Reading the interface between a nanobody and a folate enzyme

We start with a 112-residue nanobody that has no reliably predicted position on its target, 5-formyltetrahydrofolate cyclo-ligase from Betaproteobacteria. Every structure and binding effect here is computed, and none is measured.

The target is: MSGDVPDKVSLRRQLRRARAALTPTRRRQAVAAFTRNVLRSGLLLRYRRIGFYASMPNELDLWPLIRTAQARGRQCFLPVVPKGCGKRMRFREWRPGGRFQANRYGIAEVVARKAYAARTMDLLFVPLLGFDVAGNRLGMGGGYYDATLAFLRMRRAWRKPVLIGAAYECQRLPAVPVESWDYPLDWVLTDSAIYRCRPNRRVMS

The starting nanobody is: EVQLVESGGGLVQAGGSLRLSCVASGIIDIDERMAWYRQPPGNERDWVATIIGDGPLYADSVKGRFTVSRDNAKNTLYLQMNSLEPEDTATYYCWDNSNQIWGQGTLVTVSS

Predicted complex (target, then binder):
């Protein structure tokens, strides 16, 4: 048997199909279970400035969690894609009643004057198509989070934000193909489990 | 169990207009996001328009031609499509974020 590494394009296709196969009832149940798992983890109680993402229809829906975090006094932020060819995103605070505009991908962005760098977040939810229990993630292929999180590779372990993957359990892989420039997640939370992927990493004090 | 039913699709000449409706059969959270997507033949589903609260958002390809609106009393999401082009040919789907559901779609064909 050749030692072929799985093609990332093929894995992305497989994972998109696995997500698409979830029924609406299963998706609603999974969103509720995921939200309970985040609450049980204590992560929202420990951290004040939390970066989320605006879920696309097939992604695990973060909006119930975002509303819960905001109701509990957390500052909730959503990404803004840079104009032009750059990929480093910034974050704008969302509050109930806030206005939105669409970016070029059809994703809602908060209308606000101030935008913040990712390093100012305490906790950051990172979108993914696939993950493994070591915290490696397979993204959508656009490179926005890779570019936005690149600063973490310059400093070890002791820096914010704490990175969390949010996923359906069906997005779990035995192993994600990794590159030397990839930066792993600290946690992955699913409808079924709480994975603490990097227990030895010191969280910002 | 909530279902979404799209209607109003059909064959129309370029430059024409259609109004799509998406009727929900159950409880919808009116403060949640609802959206229109379209799937051209042989292609992926593309975002068209979103309504969050009162604020509509549009894809660049449809701005100025399409209008999304919602009638909360009728549990209905609308898409008014004007100045239709052959490139608008697609199956149009309604999405309700609160219930995590798609409608079954309505076909729009724009002939040149």
């Amino acid at each position: 048997m050749s030692g072929d590494v799985p093609d990332k394009v093929s894995l992305r296709r497989q994972l998109r199909r696995a997500r698409a196969a979830l029924t609406p009832t299963r998706r609603r149940q999974a969103v509720a279970a995921f939200t309970r798992n985040v609450l049980r983890s204590g992560l929202l109680l420990r951290y004040r400035r939390i970066g989320f993402y605006a879920s696309m229809p097939n992604e695990l829906d973060l909006w119930p969690l975002i509303r819960t975090a905001q109701a509990r006094g957390r500052q909730c932020f959503l990404p803004v894609v840079p104009k032009g060819c750059g990929k480093r995103m910034r974050f704008r605070e969302w509050r109930p009643g806030g206005r939105f505009q669409a970016n070029r991908y059809g994703i809602a962005e908060v209308v606000a004057r101030k935008a913040y760098a990712a390093r100012t977040m305490d906790l950051l939810f990172v979108p993914l198509l696939g993950f493994d229990v070591a915290g490696n993630r397979l993204g959508m292929g656009g490179g926005y989070y890779d570019a936005t999180l690149a600063f973490l590779r310059m400093r070890r372990a002791w820096r914010k934000p704490v990175l969390i993957g949010a996923a359906y359990e069906c997005q779990r892989l035995p192993a994600v193909p990794v590159e030397s420039w990839d930066y792993p997640l600290d946690w992955v939370l699913t409808d079924s489990a709480i994975y603490r992927c990097r227990p030895n990493r010191r969280v910002m004090s | 169990e909530v279902q979404l039913v799209e209607s109003g699709g059909g064959l129309v000449q370029a430059g024409g207009s259609l109004r799509l409706s998406c009727v929900a059969s159950g409880i919808i959270d009116i403060d949640e996001r609802m959206a229109w997507y379209r799937q051209p033949p042989g292609n992926e589903r593309d975002w068209v328009a979103t309504i969050i609260g009162d604020g509509p958002l549009y894809a660049d390809s449809v701005k100025g031609r399409f209008t999304v609106s919602r009638d909360n009393a009728k549990n209905t999401l609308y898409l008014q499509m004007n100045s239709l082009e052959p490139e608008d040919t697609a199956t149009y789907y309604c999405w309700d974020n609160s219930n995590q559901i798609w409608g079954q779609g309505t076909l729009v064909t724009v002939s040149s």

Numbering runs sequentially along each chain, without an antibody scheme. Replacements are always in the nanobody, and each design is built on and compared with the baseline, the best design so far.

Does p.Glu32Tyr/p.Gly53Ala weaken or strengthen binding? These positions, in the binding loops CDR1 and CDR2, have no known partners. It weakens predicted binding. Trading a charge for a ring and adding a methyl group leaves the nanobody unplaced, so contacts cannot tell us why.

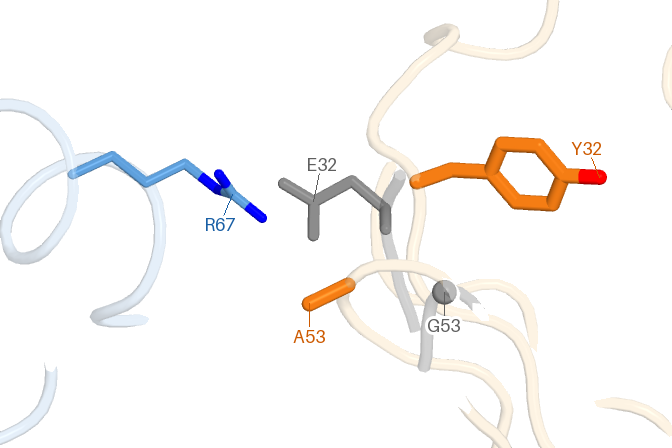
Replacements p.Glu32Tyr/p.Gly53Ala with target Arg67; close-ups show old side chains in gray, new ones in orange and target residues in blue. In every panel, a dashed line is a polar contact in that particular model; a bond that most other predictions lack is treated as absent in the text.

What verdict would you give p.Ile52Tyr/p.Asn97Asp, which enlarges a CDR2 side chain and puts an acid in CDR3, where neither original has a dependable contact? Unfavourable; computed binding goes down. The pose stays uncertain, as does the cause.

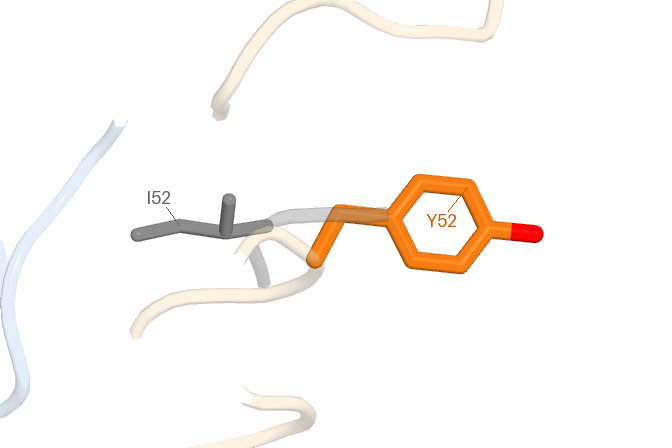
Replacement p.Ile52Tyr, with the old binder laid onto the new pose and no target residue close enough to draw.

Is p.Arg33Asn/p.Trp95Phe a stronger binder than the baseline, or a weaker one? It shrinks large CDR1 and CDR3 side chains whose partners are unknown. A weaker one, by prediction, and still without a trustworthy interface to explain it.

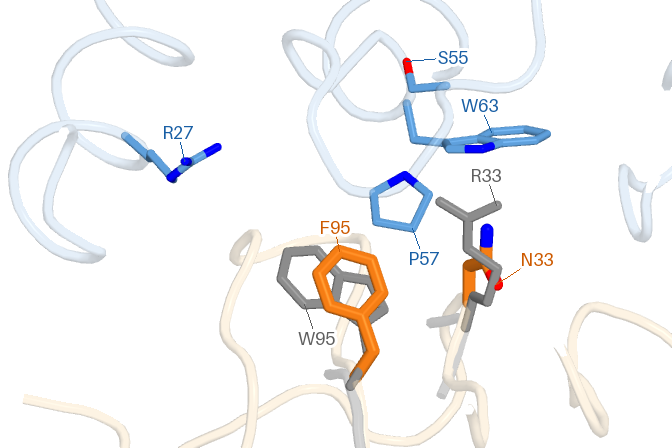
Replacements p.Arg33Asn/p.Trp95Phe with target Arg27, Ser55, Pro57 and Trp63.

What does p.Trp95His/p.Asn99Phe do to binding, given that neither CDR3 residue has an established contact? It weakens modelled binding. A smaller, more polar ring at 95 and a new one at 99 yield no settled pose.

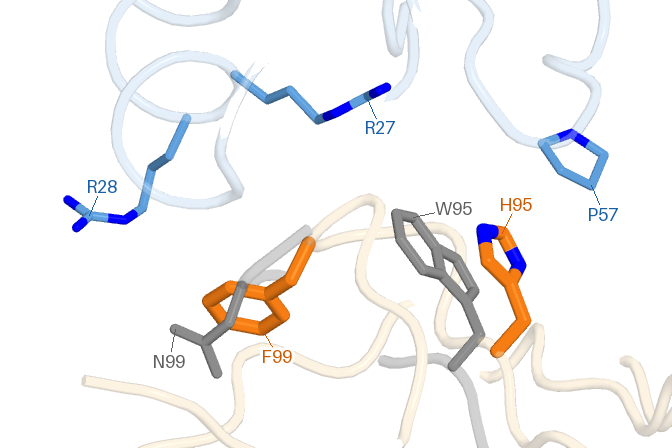
Replacements p.Trp95His/p.Asn99Phe with target Arg27, Arg28 and Pro57.

Does p.Ile52Leu/p.Tyr58Leu, at CDR2 positions with no assigned partners, weaken or strengthen binding? Neither; the prediction is about steady. Both leucines preserve hydrophobic character, but docking remains uncertain and we keep the starting design.

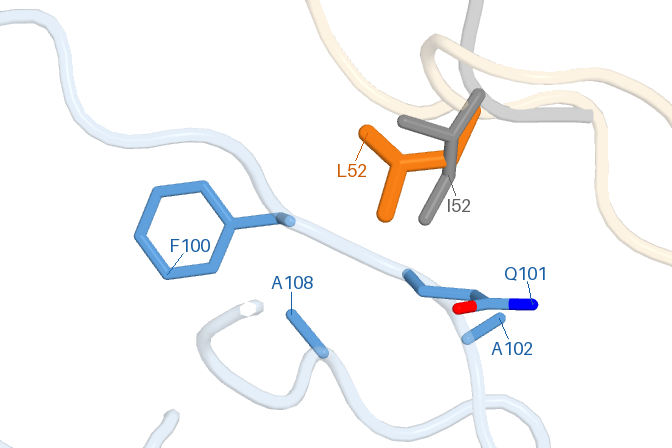
Replacement p.Ile52Leu with target Phe100, Gln101, Ala102 and Ala108, the old binder laid onto the new pose.

How would you judge p.Ile52Val/p.Trp95Pro/p.Asn97Lys, again with no reliable contacts to guide you? Unfavourably; expected binding falls. Proline restricts the backbone and lysine adds charge to CDR3, but without a credible pose we cannot single out a cause.

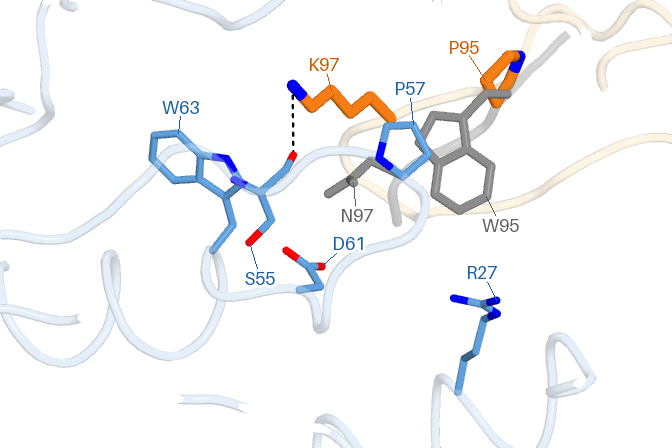
Replacements p.Trp95Pro/p.Asn97Lys with target Arg27, Ser55, Pro57, Asp61 and Trp63.

Is p.Ile52Trp/p.Trp95Val stronger or weaker? It shifts bulk from CDR3 to CDR2, between residues not yet located against the target. Weaker, in the model. The complex remains unresolved and offers no explanation.

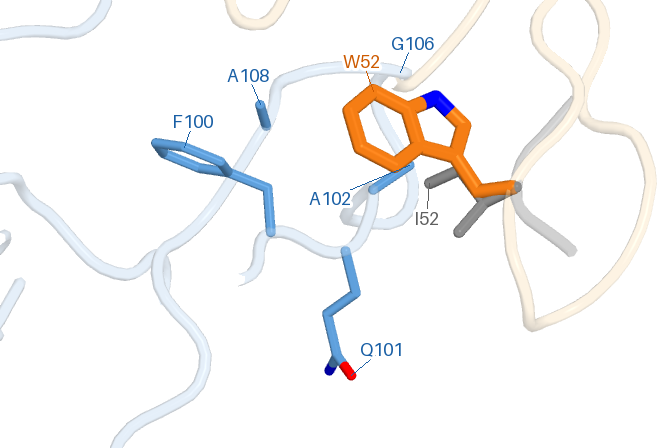
Replacement p.Ile52Trp with target Phe100, Gln101, Ala102, Gly106 and Ala108, the old binder laid onto the new pose.

What happens with p.Ile52Val/p.Gln100Arg, which trims CDR2 and adds positive charge to CDR3 at positions without known contacts? Predicted binding weakens. An arginine-rich target might disfavour another arginine, though no firm pose supports that guess.

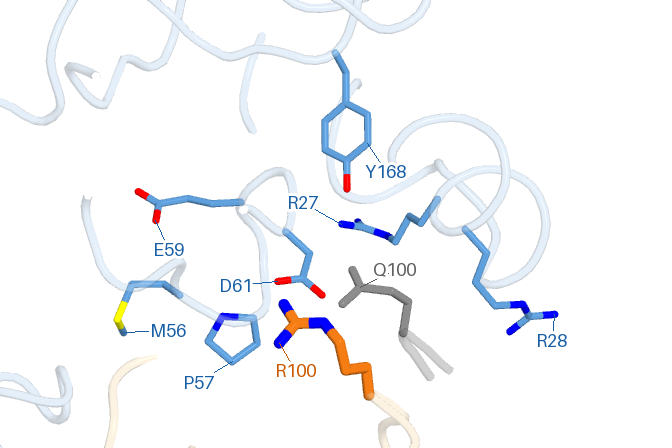
Replacement p.Gln100Arg with target residues including Arg27, Arg28, Glu59 and Asp61.

Does p.Leu57Phe/p.Gln100Asp weaken or strengthen binding? Here CDR2 gains a ring and CDR3 an acid, replacing residues with no definite partners. It weakens computed binding. The opposite charge at 100, in this pairing, also leaves the nanobody adrift.

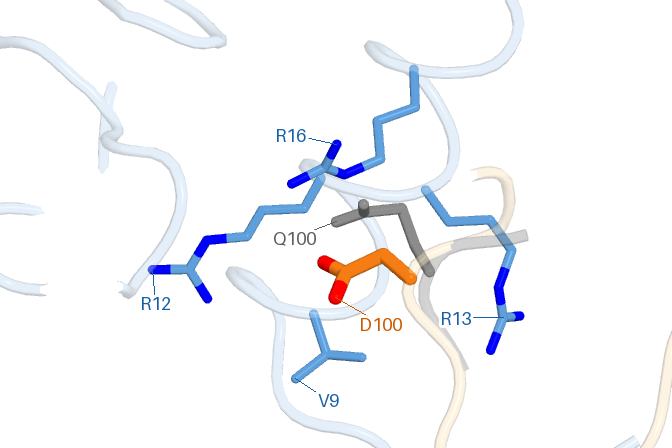
Replacement p.Gln100Asp with target Val9, Arg12, Arg13 and Arg16, the old binder laid onto the new pose.

What is your verdict on p.Arg33Tyr/p.Gly55Ser, in CDR1 and CDR2, where neither old residue has a secure contact? Strongly favourable; predicted binding rises sharply, and this becomes the baseline. We now have a well-defined pose. Tyr33 rests against target Trp63 and hydrogen-bonds to the backbone of target Ser55. The nanobody's own Ser55 lies against target Phe100 and hydrogen-bonds to its backbone. These two anchors plausibly fix the orientation, though we cannot divide the credit.

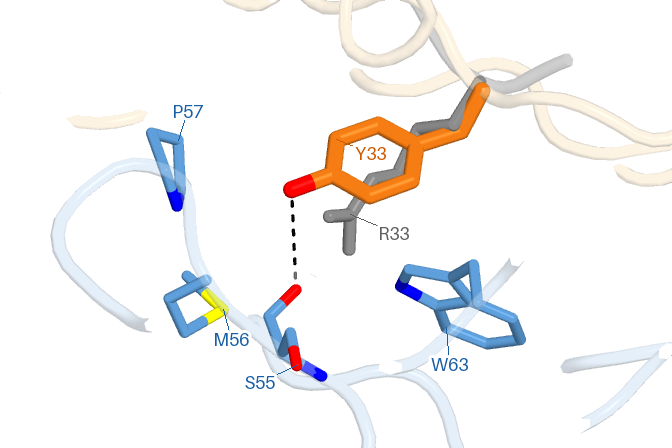
Replacement p.Arg33Tyr with target Ser55, Met56, Pro57 and Trp63.

Which describes p.Leu57Arg/p.Ser98Arg/p.Asn99His, stronger or weaker? Leu57 covers target Phe100, Gln101, Ala102 and Ala108; in CDR3, Ser98 grazes target Arg28 and the backbone of Asn99 hydrogen-bonds to it. Far weaker, by prediction, and the defined pose disappears. Placing one charge on a largely nonpolar strand surface and another beside an arginine could each be costly.

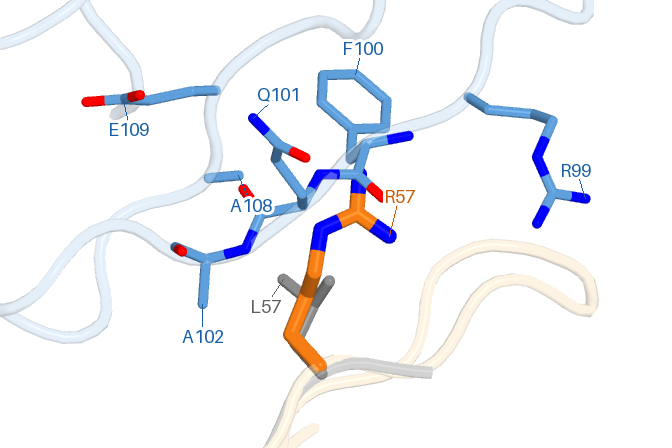
Replacement p.Leu57Arg with target residues including Phe100, Gln101, Ala102 and Ala108, the variant laid onto the earlier design's pose.

What does p.Tyr33Gln/p.Ser98Thr do, with Tyr33 engaging target Trp63 and Ser55, and Ser98 skimming target Arg28? It weakens modelled binding. Gln33 only brushes Trp63 and lacks the hydrogen bond, and nanobody Ile52 loses its own contact with Trp63. Thr98 behaves much like serine, so the missing ring is the likelier cause.

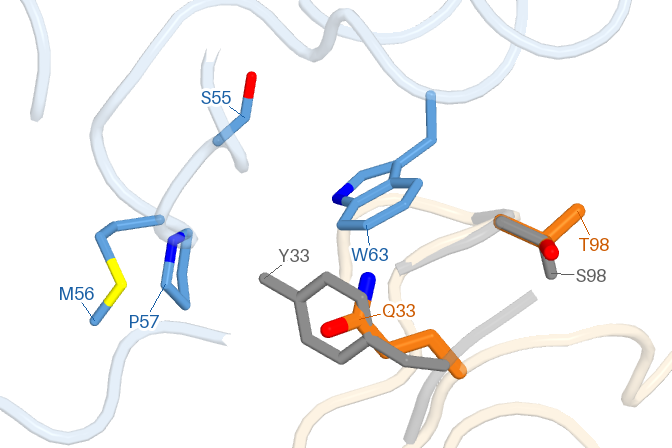
Replacements p.Tyr33Gln/p.Ser98Thr with target Ser55, Met56, Pro57 and Trp63.

Does p.Ile28Thr/p.Glu32Tyr/p.Ser98Gly weaken or strengthen binding? Ile28 in CDR1 has no lasting contact, Glu32 forms a salt bridge with target Arg67 but sits near the like charge of target Asp61, and Ser98 grazes target Arg28. It weakens expected binding. Tyr32 leans on target Arg67 and Trp94, while Gly98 lightly touches Arg28 and Asp61. The salt bridge is gone, and framework Trp102 loses contact with target Pro57; these losses may outweigh the new packing.

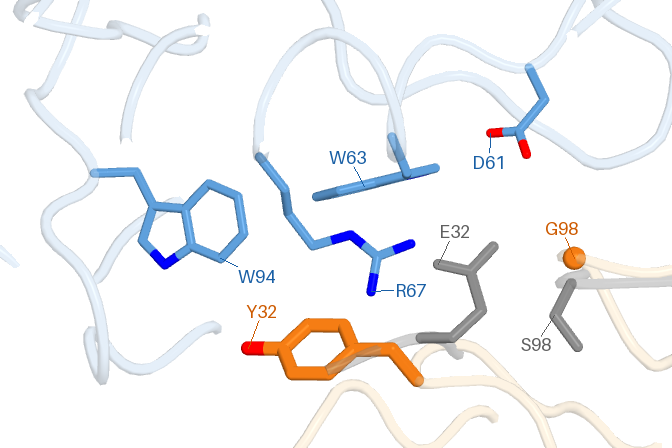
Replacements p.Glu32Tyr/p.Ser98Gly with target Asp61, Trp63, Arg67 and Trp94.

What verdict suits p.Asp31Leu/p.Tyr33Leu/p.Trp95Asn? Asp31 in CDR1 has no regular partner, Tyr33 meets target Trp63 and Ser55, and Trp95 lies against target Pro57. Strongly unfavourable; computed binding drops steeply and the pose dissolves. Removing two aromatic contacts together probably strips away too much of the interface's centre.

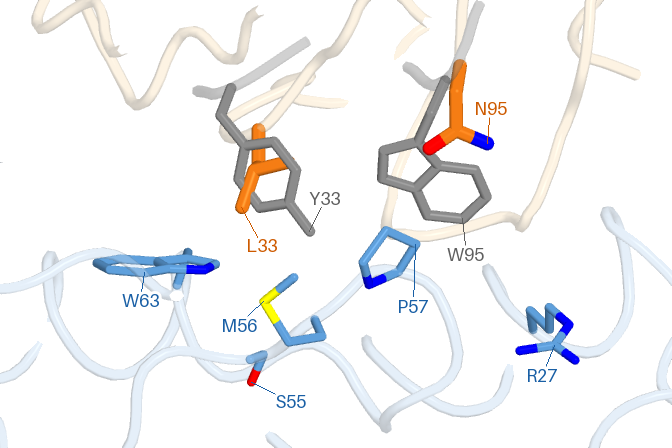
Replacements p.Tyr33Leu/p.Trp95Asn with target Arg27, Ser55, Met56, Pro57 and Trp63.

Is p.Asp29Trp/p.Gln100Trp a stronger binder or a weaker one? Asp29 in CDR1 just reaches target Arg67. Gln100 lies along target Arg27 and Arg28, hydrogen-bonding to Arg27 through its backbone and also to target Asp61. Much weaker, in the prediction, with no dependable pose left. Tryptophan may be too bulky for the polar niche that glutamine fills, although the replacement at 29 could contribute.

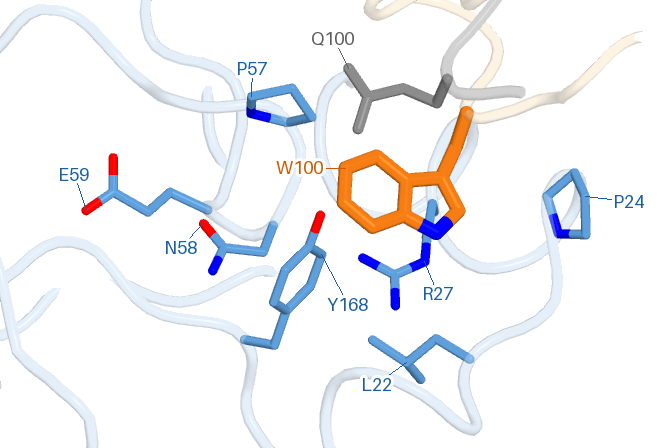
Replacement p.Gln100Trp with target residues including Pro24, Arg27, Pro57 and Tyr168.

What does p.Met34Thr/p.Gly53Ala/p.Pro56Leu do, when none of these CDR1 and CDR2 residues keeps in contact with the target? It strengthens predicted binding and becomes the baseline. The new residues make no steady contacts either, so contacts do not explain the gain; altered loop shape is one possibility. Ala53 also appeared in our first, unfavourable design, so we cannot credit it alone.

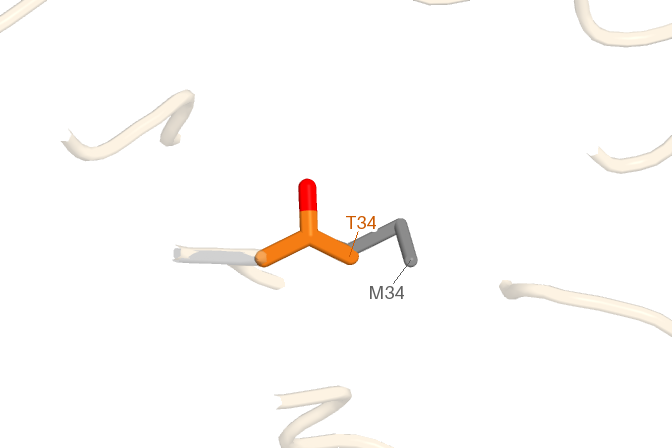
Replacement p.Met34Thr, with no target residue close enough to draw.

Does p.Ile30Asp/p.Glu32Phe weaken or strengthen binding? In CDR1, Ile30 has no steady partner, while Glu32 lies against target Arg67 and pairs with its charge, still close to target Asp61. It strengthens modelled binding, and we carry both replacements forward. Asp30 takes over the salt bridge to Arg67, and Phe32 nestles against target Trp63, Arg67 and Trp94. Both designs with Tyr32 fared worse, so simply exchanging the acid for a ring seems insufficient. Keeping the salt bridge while reaching Trp63 may make the difference, though their other replacements blur the comparison.

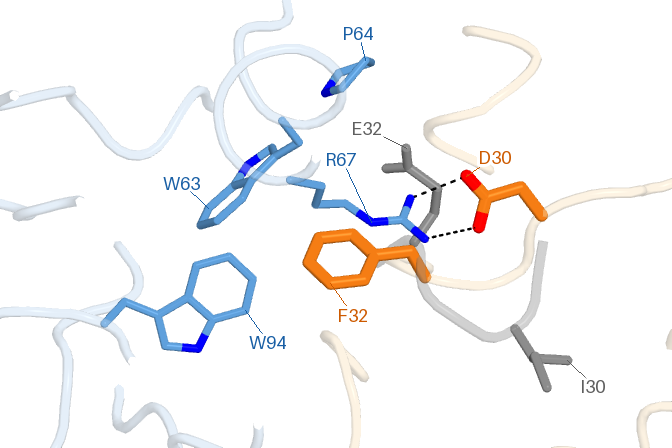
Replacements p.Ile30Asp/p.Glu32Phe with target Trp63, Pro64, Arg67 and Trp94.

What verdict would you give p.Ile52Phe/p.Asn99Gly? Ile52 sits against target Trp63 and Phe100, and the backbone of Asn99 hydrogen-bonds to target Arg28. Unfavourable; predicted binding goes down. Phe52 and Gly99 retain those partners, so the contacts give no clear reason. The ring may fit less well, or glycine may loosen CDR3.

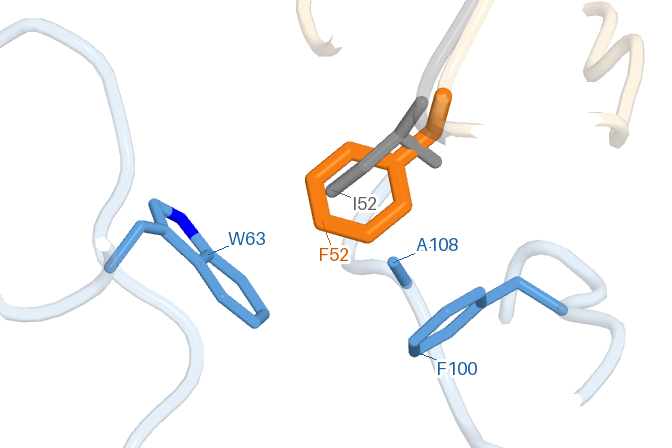
Replacement p.Ile52Phe with target Trp63, Phe100 and Ala108.

The best design overall therefore carries p.Ile30Asp/p.Glu32Phe/p.Arg33Tyr/p.Met34Thr/p.Gly53Ala/p.Gly55Ser/p.Pro56Leu. It has a confidently modelled interface and is predicted to bind far better than the start.

Its sequence is: EVQLVESGGGLVQAGGSLRLSCVASGIIDDDFYTAWYRQPPGNERDWVATIIADSLLYADSVKGRFTVSRDNAKNTLYLQMNSLEPEDTATYYCWDNSNQIWGQGTLVTVSS

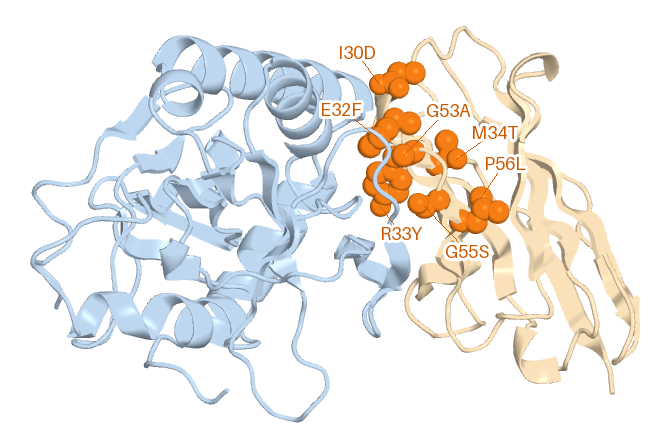
The whole final complex, with the target in pale blue, the nanobody in pale orange and side chains that differ from the start as orange spheres.

So what does this target want? Around its helical Trp63 and Arg67, the predictions favour aromatic rings at nanobody positions 32 and 33, with an acid at 30 to pair with Arg67. In the best design both Phe32 and Tyr33 contact Trp63, although the earlier hydrogen bond from Tyr33 is no longer evident.

Along the target's strand surface, they favour a small polar Ser55 that bonds to the backbone of target Phe100, flanked by aliphatic Ile52 and Leu57. The backbone of nanobody Asp54 bonds to target Arg99, and framework Trp47 covers target Ala102 and Gly106. Target Pro57 is met by the nanobody's aromatic Tyr37, Trp95 and Trp102. Further along CDR3, neutral polar residues suit the charged surface: Asn97 bonds to target Asp61, the Asn99 backbone bonds to target Arg28, and Gln100 lies along target Arg27 and Arg28, with Ile101 beside them on target Pro24.

The predictions disfavour designs that remove the ring from 33 or 95, put arginine at 57 and 98, enlarge 52 to an aromatic, replace Gln100 with bulk or charge, or give up the salt bridge to target Arg67. Since every design changes several residues together, these are preferences inferred from combinations.